The target was Ala-tRNA(Pro) hydrolase from Phyllobacterium sp. YR620, and the starting design was a 67-residue minibinder. All structures and binding outcomes here were computed, and none was measured.

Target sequence: MPKTFDELLQFLDELNIEISTIRHAPVFTVGEAQDLRGQIPGAHTKNLFLKDKKDNFFLVTVDEEAEVDLKTIHSKIGAASRVSFGKPEKLLEYLGLTPGAVSVFGVINDDQHQVRVVLDEGLMQHDTINAHPLSNDATSSIIRDDLLTFLKATGHDPLILKIDGSVPN

Starting binder: MSLKEKAEELRKEMEEFIEENDAYYIPKGGEMEIYFYDDDDDEEKKKKVKKKWKKLQDKLDKVADKL

Modelled complex:
Amino acid sequence: MPKTFDELLQFLDELNIEISTIRHAPVFTVGEAQDLRGQIPGAHTKNLFLKDKKDNFFLVTVDEEAEVDLKTIHSKIGAASRVSFGKPEKLLEYLGLTPGAVSVFGVINDDQHQVRVVLDEGLMQHDTINAHPLSNDATSSIIRDDLLTFLKATGHDPLILKIDGSVPN
Amino acid sequence: MSLKEKAEELRKEMEEFIEENDAYYIPKGGEMEIYFYDDDDDEEKKKKVKKKWKKLQDKLDKVADKL
Repeated sequence: MPKTFDELLQFLDELNIEISTIRHAPVFTVGEAQDLRGQIPGAHTKNLFLKDKKDNFFLVTVDEEAEVDLKTIHSKIGAASRVSFGKPEKLLEYLGLTPGAVSVFGVINDDQHQVRVVLDEGLMQHDTINAHPLSNDATSSIIRDDLLTFLKATGHDPLILKIDGSVPN
Repeated sequence: MSLKEKAEELRKEMEEFIEENDAYYIPKGGEMEIYFYDDDDDEEKKKKVKKKWKKLQDKLDKVADKL
């Protein structure tokens, strides 16, 4: 069974990590996303669950406004081929998530480390990171360094590099 | 039907649409775009699905603006 929000909170509490969580309707439009960003400070993320043709899986987390070039990202993240989105069945199997709730917190379900975590360098310049806490009707705020502690505790050593194509060199 | 009920119906329709098409929806350049999980080359189907999704988004935004 995929972990629940309460189980995520318990895991974080055992690490002395505090998050704050805002409940809201699922976000389906740009207008709704803009309203939410106005209510919750910090960097809002988008999360891409990707695979290559050799079935290596990646979770790429970037700022919501980041430009991600799916045609060229494979060379940056060490994928064996160009990437495509992972099937919903694999997303559920590895991360316990549905396509509308993809977030970095899903790695709490990745017991066998099937998914490589990739974080955008620019995202990691923010003090506070916002992501869905295993559901699409909430947003949780976590301190950047606490996010890294969480990932390590789940057995994930993230690859941190420049993904966002809109940021000059 | 009330505006709240119309919005709820639209959200349910959008949830069903995502499930039926096995798709992701994520922000891109100020848009909430819909993406498919596989490498299927059926670009005409993808364009039709994206167009229908955009129409649903526009309908929801119009209803929400009136609330």

The binder met the target with two helices and two strands. R11, M14 and E15 of its first helix, Y25 and M32 of its strands, and W53, Q57 and L60 of its second helix gathered around target F28. Binder Y24, I26 and Y35 lay against target F85, while binder P27 reached target K46 and E64. Each candidate was built on the template, meaning the best design up to that point, and compared with it.

## Candidate 1: Y24A + I26K

Both changes fell in the binder's first strand. Y24 had contacted target F85, L91, P99 and V102 and hydrogen-bonded to the G86 backbone, and I26 had rested on F85.

The pair was expected to hurt and was dropped. The binder could not be placed reliably on the target. Removing a ring and putting a charge beside a nonpolar patch could each be costly, but their effects were not separated.

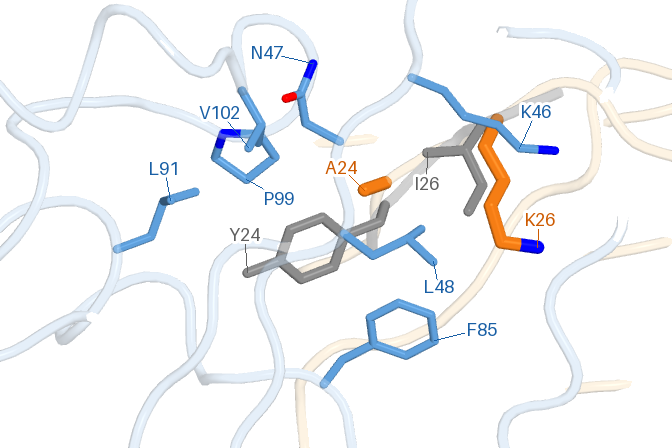
Y24A + I26K near target L48, F85, L91, P99 and V102, with old side chains in gray, new ones in orange and target residues in blue. These views use one predicted model apiece and draw its polar contacts as dashes; the text counts only contacts that most of the models share.

## Candidate 2: I26L

Binder I26, in the first strand, had touched only target F85.

Predicted binding was improved, and I26L entered the template. Leucine kept F85 and also reached target L48. Elsewhere, binder L60 gained target E32, while binder M32 lost target V30 and binder Q57 lost its hydrogen bond to the target F28 backbone. Branching farther from the backbone probably let leucine fill the nonpolar space between L48 and F85.

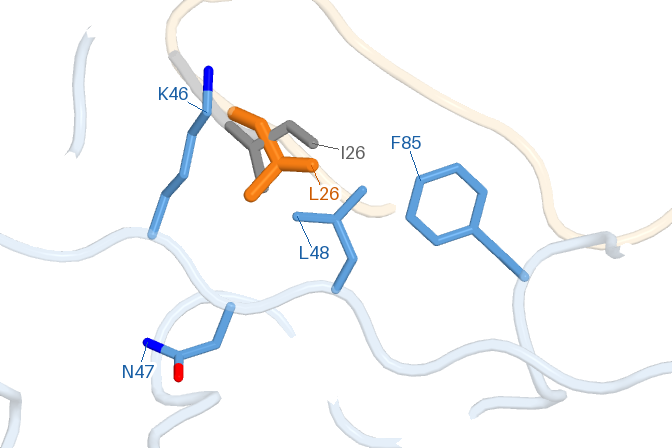
I26L beside target K46, N47, L48 and F85.

## Candidate 3: M32I

In the binder's second strand, M32 had lain against target F28 and T29.

The change was predicted to diminish binding, so methionine stayed. Isoleucine touched the same residues, and binder Q57 regained its backbone hydrogen bond, leaving the decline unexplained by contacts. A flexible, unbranched chain may simply fit better here.

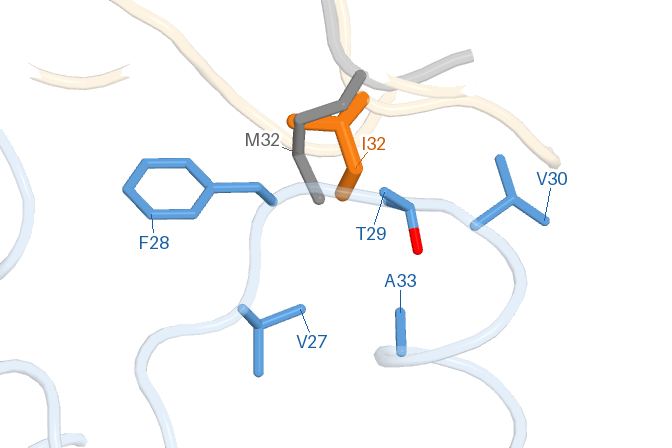
M32I near target F28, T29 and V30.

## Candidate 4: L26V + L60F

Binder L26 had spanned target L48 and F85. L60, in the binder's second helix, had met target F28, T29 and E32.

Together the changes were expected to hurt, and neither was kept. Valine touched only target K46, and phenylalanine held T29 and E32 but lost F28. Each position thus gave up an aromatic partner, and either loss could have been responsible.

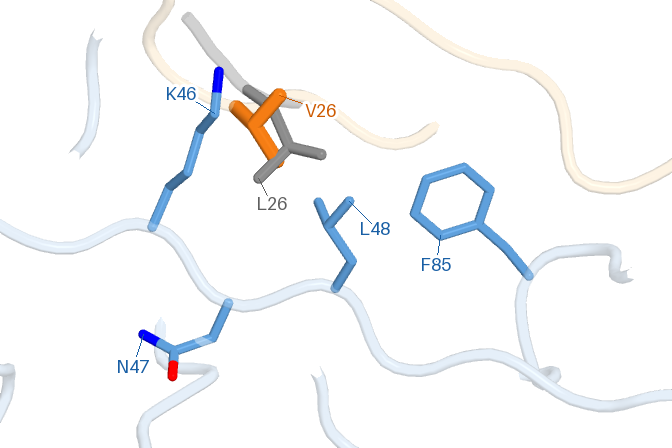
L26V beside target K46, N47, L48 and F85.

## Candidate 5: R11N

From the binder's first helix, R11 had contacted target A25 and F28, hydrogen-bonded to the P26 backbone and formed a salt bridge with E32.

Predicted binding was sharply reduced, and arginine stayed. No dependable bound arrangement emerged. Short and uncharged, asparagine presumably could not stand in for arginine's reach or its pairing with E32.

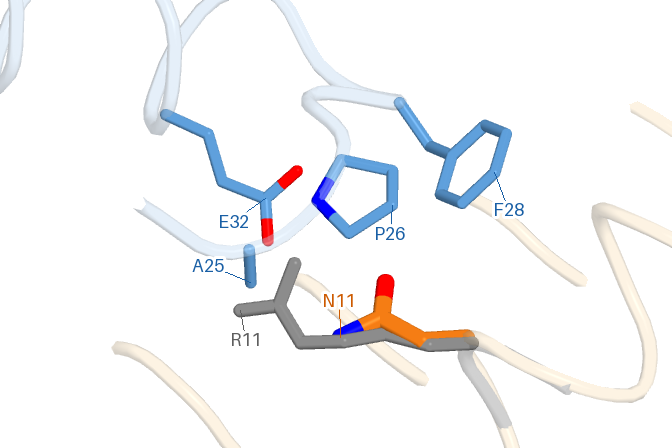
R11N, laid onto the earlier design's pose, near target A25, P26, F28 and E32.

## Candidate 6: D39E

D39 sat in a binder loop and only grazed target S84.

This change was expected to help, and it joined I26L in the template. Glutamate kept the negative charge and added a methylene, yet it too only brushed S84. The contacts did not account for the gain.

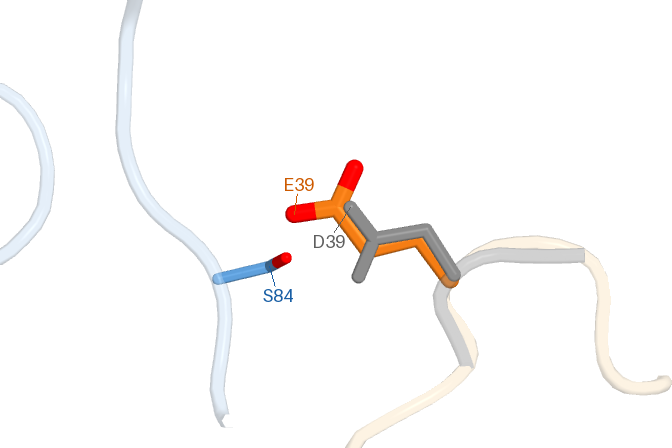
D39E beside target S84.

## Candidate 7: P27L

P27, in the binder's first strand, had nestled against target K46 and E64, with its backbone hydrogen-bonded to K46.

Leucine was predicted to diminish binding greatly and was discarded. The hydrogen bond and E64 contact survived, but the packing against K46 disappeared, and binder L60 lost target T29. Proline's compact ring may both fit this spot and hold the backbone in a useful shape.

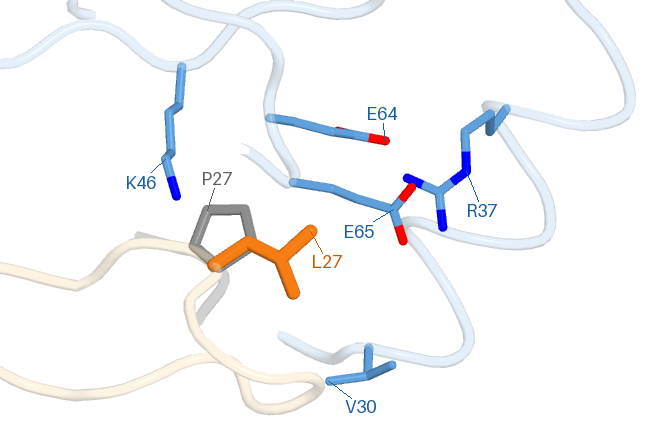
P27L near target V30, K46, E64 and E65.

## Candidate 8: Y24E

Binder Y24 had covered target F85, L91, P99 and V102 from the first strand and hydrogen-bonded to the G86 backbone.

With glutamate, predicted binding was reduced, so the template stood. The new side chain kept F85 and P99, lost L91 and V102, and hydrogen-bonded to the target G100 backbone instead of G86. This largely nonpolar patch probably suited a broad ring better than a carboxylate.

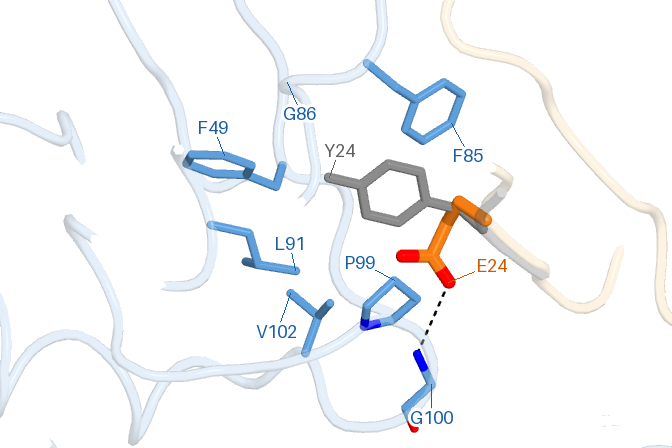
Y24E among target F85, G86, L91, P99, G100 and V102.

## Candidate 9: M32I

This second-strand change returned on the template that now carried D39E. Binder M32 had again contacted target F28 and T29.

Here it was expected to hurt badly and was not kept. Isoleucine retained both neighbors, but binder Y24 lost target L91 and P99 and moved its hydrogen bond from the G86 backbone to that of N47. Branching at position 32 may have disturbed how the strands sat, although Y24 had not shifted this way in candidate 3.

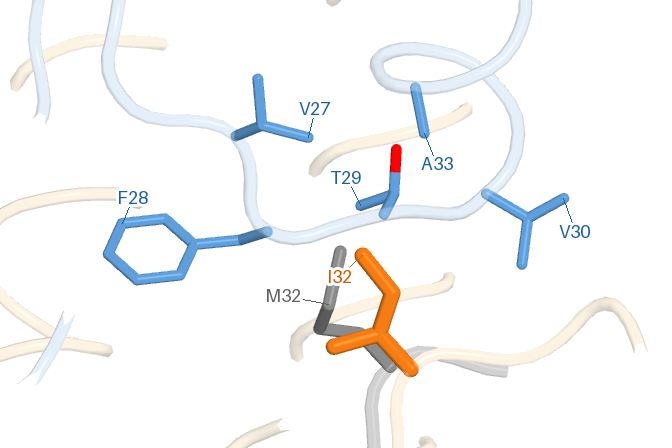
M32I near target V27, F28, T29, V30 and A33.

## Candidate 10: P27I

Binder P27 had supplied first-strand contacts with target K46 and E64, including the backbone hydrogen bond to K46.

Predicted binding was greatly reduced, and proline remained. The variant had no reliably modelled position on the target. As with leucine, nonpolar bulk did not appear to replace the small, constrained ring.

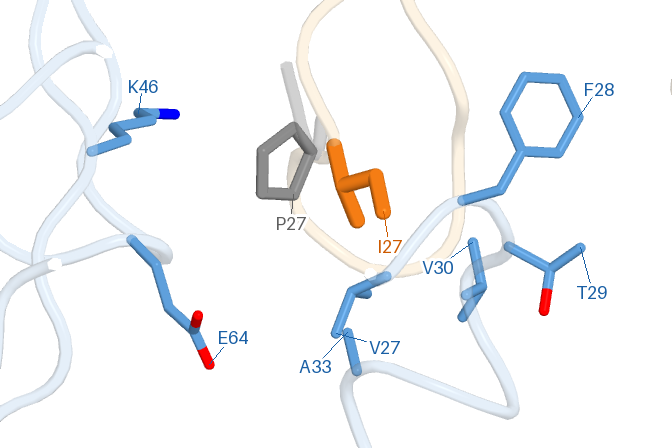
P27I near target V30, K46 and E64.

## Candidate 11: G30S

G30, in the loop between the binder's strands, had made only glancing contact with target V30.

Serine was expected to hurt and was left out. It scarcely met V30 either, while binder Y24 lost target P99 and binder Y35 gained target L70. The local contacts explained little, though the turn may depend on backbone angles that come easily to glycine.

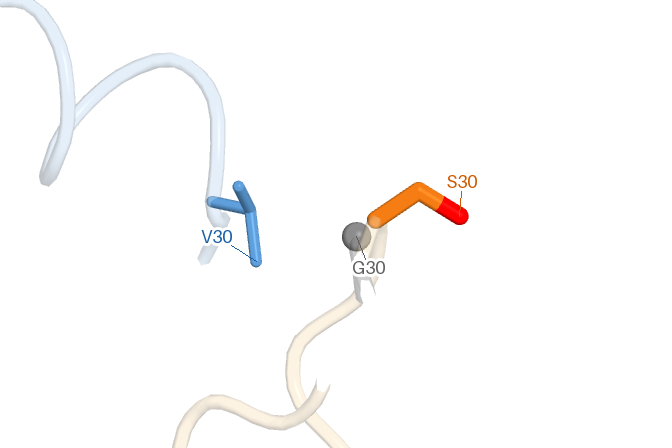
G30S beside target V30.

## Candidate 12: M14L

Binder M14 had leaned on target F28 from the first helix.

The change was predicted to diminish binding and was not adopted. Leucine still touched F28, but binder W53 no longer did. Binder Y24 also lost target L91 and traded its G86 backbone hydrogen bond for one to N47. The branched side chain may have unsettled the cluster around F28.

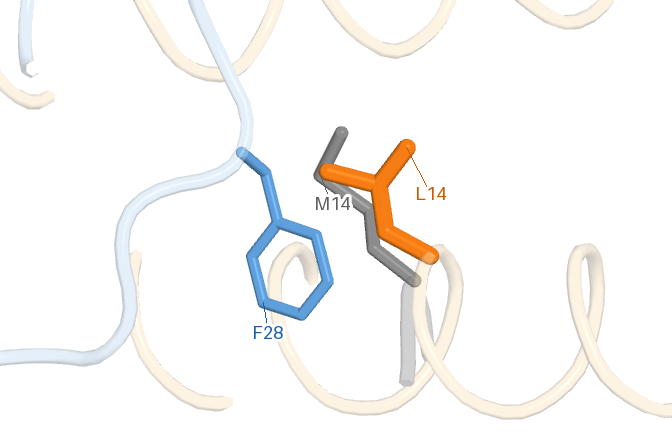
M14L beside target F28.

## Candidate 13: D22R + D61E

Binder D22, in a loop, had only skimmed target P88. D61, in the binder's second helix, had contacted and hydrogen-bonded to target T29.

The pair was predicted to boost binding, and both changes entered the template. Binder R22 formed a salt bridge with target E89, E61 kept the T29 contact without the hydrogen bond, and E39 settled against target S84. Reversing the charge near E89 was a plausible source of the gain, but neither change was tested alone.

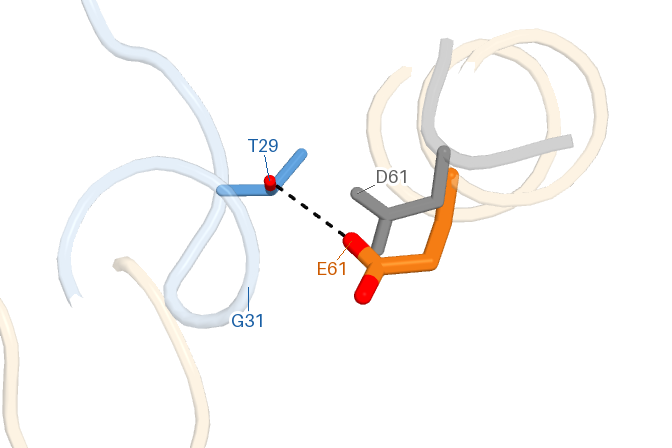
D61E near target T29 and G31.

## Candidate 14: E15Q

In the binder's first helix, E15 had touched target F28 and hydrogen-bonded to target N136.

Predicted binding was essentially unchanged, and the template kept glutamate. Glutamine made both interactions, suggesting that length and hydrogen bonding mattered more here than charge.

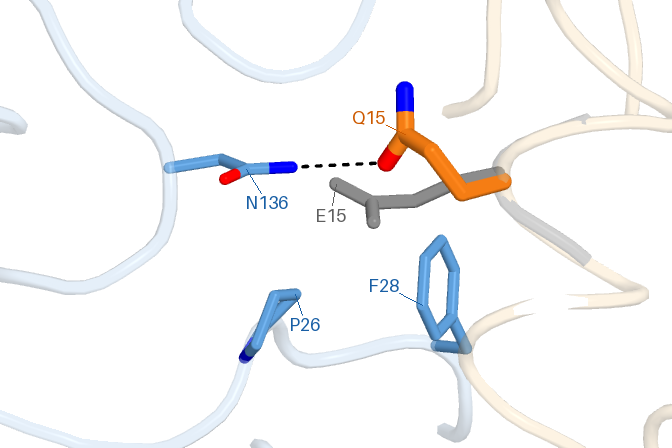
E15Q near target P26, F28 and N136.

## Candidate 15: P27L + Y35A

Binder P27 had rested against target K46 and E64, and Y35, in the second strand, against target F85.

The combination was expected to hurt severely and was dropped. Leucine kept the backbone hydrogen bond and touched target E64 and E65, but lost the K46 packing. Alanine made no consistent contact, binder L26 lost target L48, and binder L60 lost target T29. Either ring's removal could have loosened the fit.

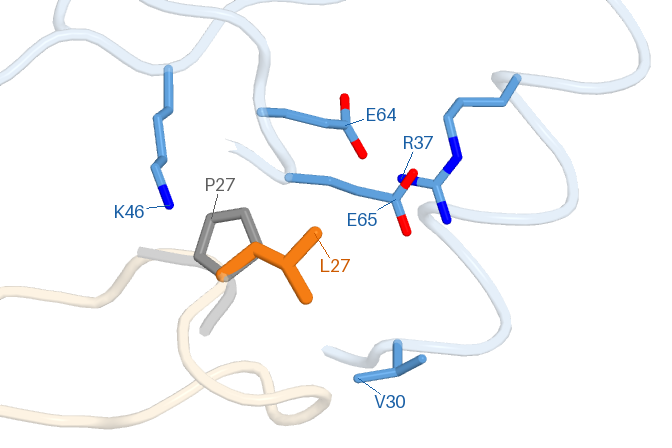
P27L near target V30, K46, E64 and E65.

## Candidate 16: Y35A

This time binder Y35, which had lain on target F85, was changed alone.

Predicted binding was strongly reduced, so tyrosine stayed. Alanine still touched F85, while binder Q57 exchanged its target T29 contact for a hydrogen bond to the F28 backbone. A methyl group probably could not cover F85 or support the neighboring binder residues as the ring had.

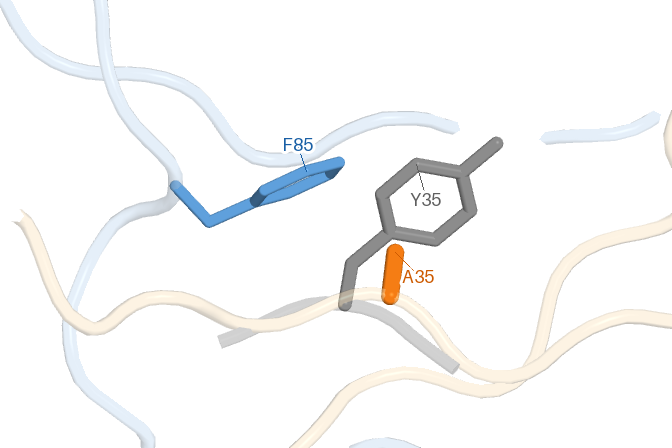
Y35A beside target F85.

## Candidate 17: R11M

Binder R11 had linked the first helix to target A25, F28, the P26 backbone and E32.

Methionine was predicted to diminish binding steeply and was rejected. It kept only F28, and binder E15, E39 and W53 lost their contacts with target N136, S84 and F28, respectively. Taken with R11N, this suggested that the site needed arginine's charged, hydrogen-bonding tip as well as a long chain.

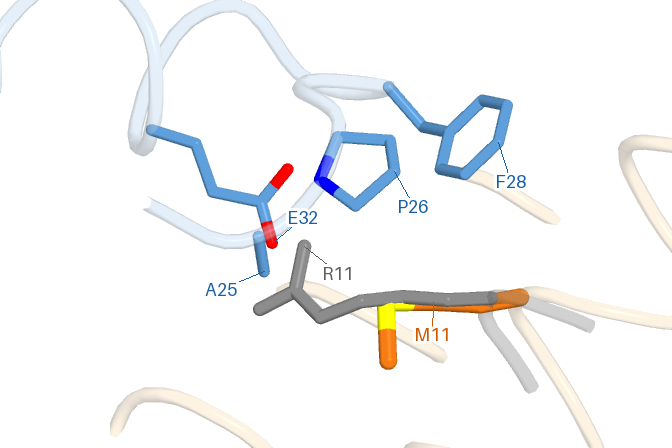
R11M near target A25, P26, F28 and E32.

## Candidate 18: P27L

P27L was tried alone on the template containing D22R + D61E. Binder P27 had still been seated against target K46 and E64.

Once more predicted binding was greatly reduced, and proline stayed. Leucine touched target V30 and E64 and kept the backbone hydrogen bond, but lost the K46 packing. Binder R22 and Y37 gained contacts, whereas Y24 lost target G86 and L91. Binder L60 lost target T29, as in every P27L candidate, suggesting that the larger side chain shifted the binder's seating.

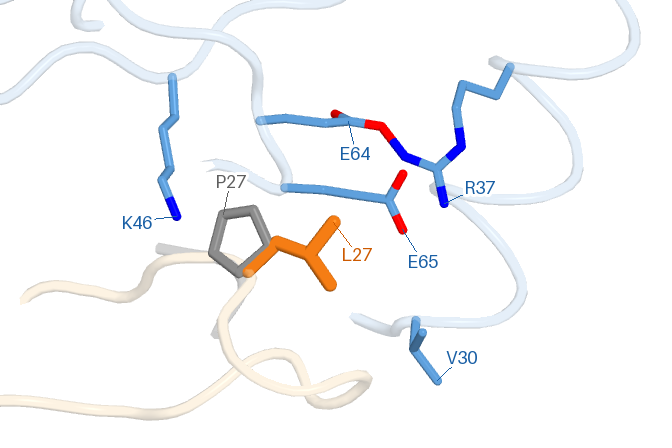
P27L near target V30, R37, K46, E64 and E65.

## The final design

The best design was candidate 13, carrying D22R + I26L + D39E + D61E. Its predicted binding was greatly improved over the start, and its interface was modelled with confidence.

Final binder: MSLKEKAEELRKEMEEFIEENRAYYLPKGGEMEIYFYDEDDDEEKKKKVKKKWKKLQDKLEKVADKL

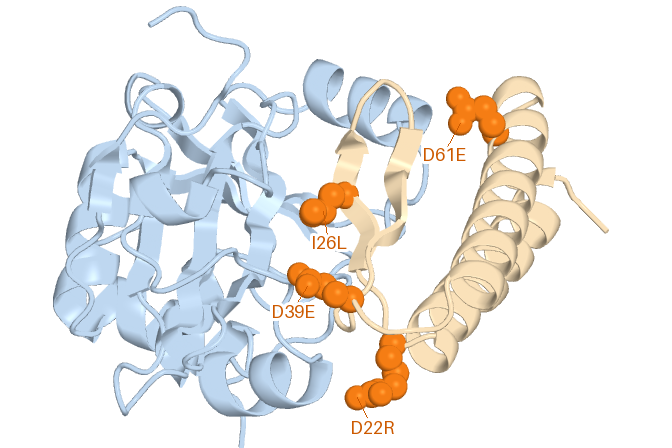
The whole final complex, with the target in pale blue, the binder in pale orange and the side chains that differ from the start as orange spheres.

## What the predictions favored

The predictions favored close cover of two target aromatics. Around target F28, unbranched methionines at binder positions 14 and 32 fared better than the branched replacements tried. Around target F85, the preferred binder residues were tyrosines at 24 and 35 and a leucine at 26 that also reached target L48.

Binder position 11 called for arginine, tied to target E32 and the P26 backbone. Position 27 called for proline against target K46, and the turn at 30 for glycine. Position 15 accepted glutamate or glutamine. At the edges, glutamate was favored at 39 for unclear reasons, and arginine at 22, facing target E89, was favored in combination with glutamate at 61.

The changes to avoid, on these predictions, were neutral replacements for binder R11, bulkier aliphatic residues at P27, branching at M14 or M32, a carboxylate at Y24 and truncation of Y35. Keeping a residue's own contacts did not ensure that predicted binding held up, and several unfavorable changes also altered contacts elsewhere in the interface.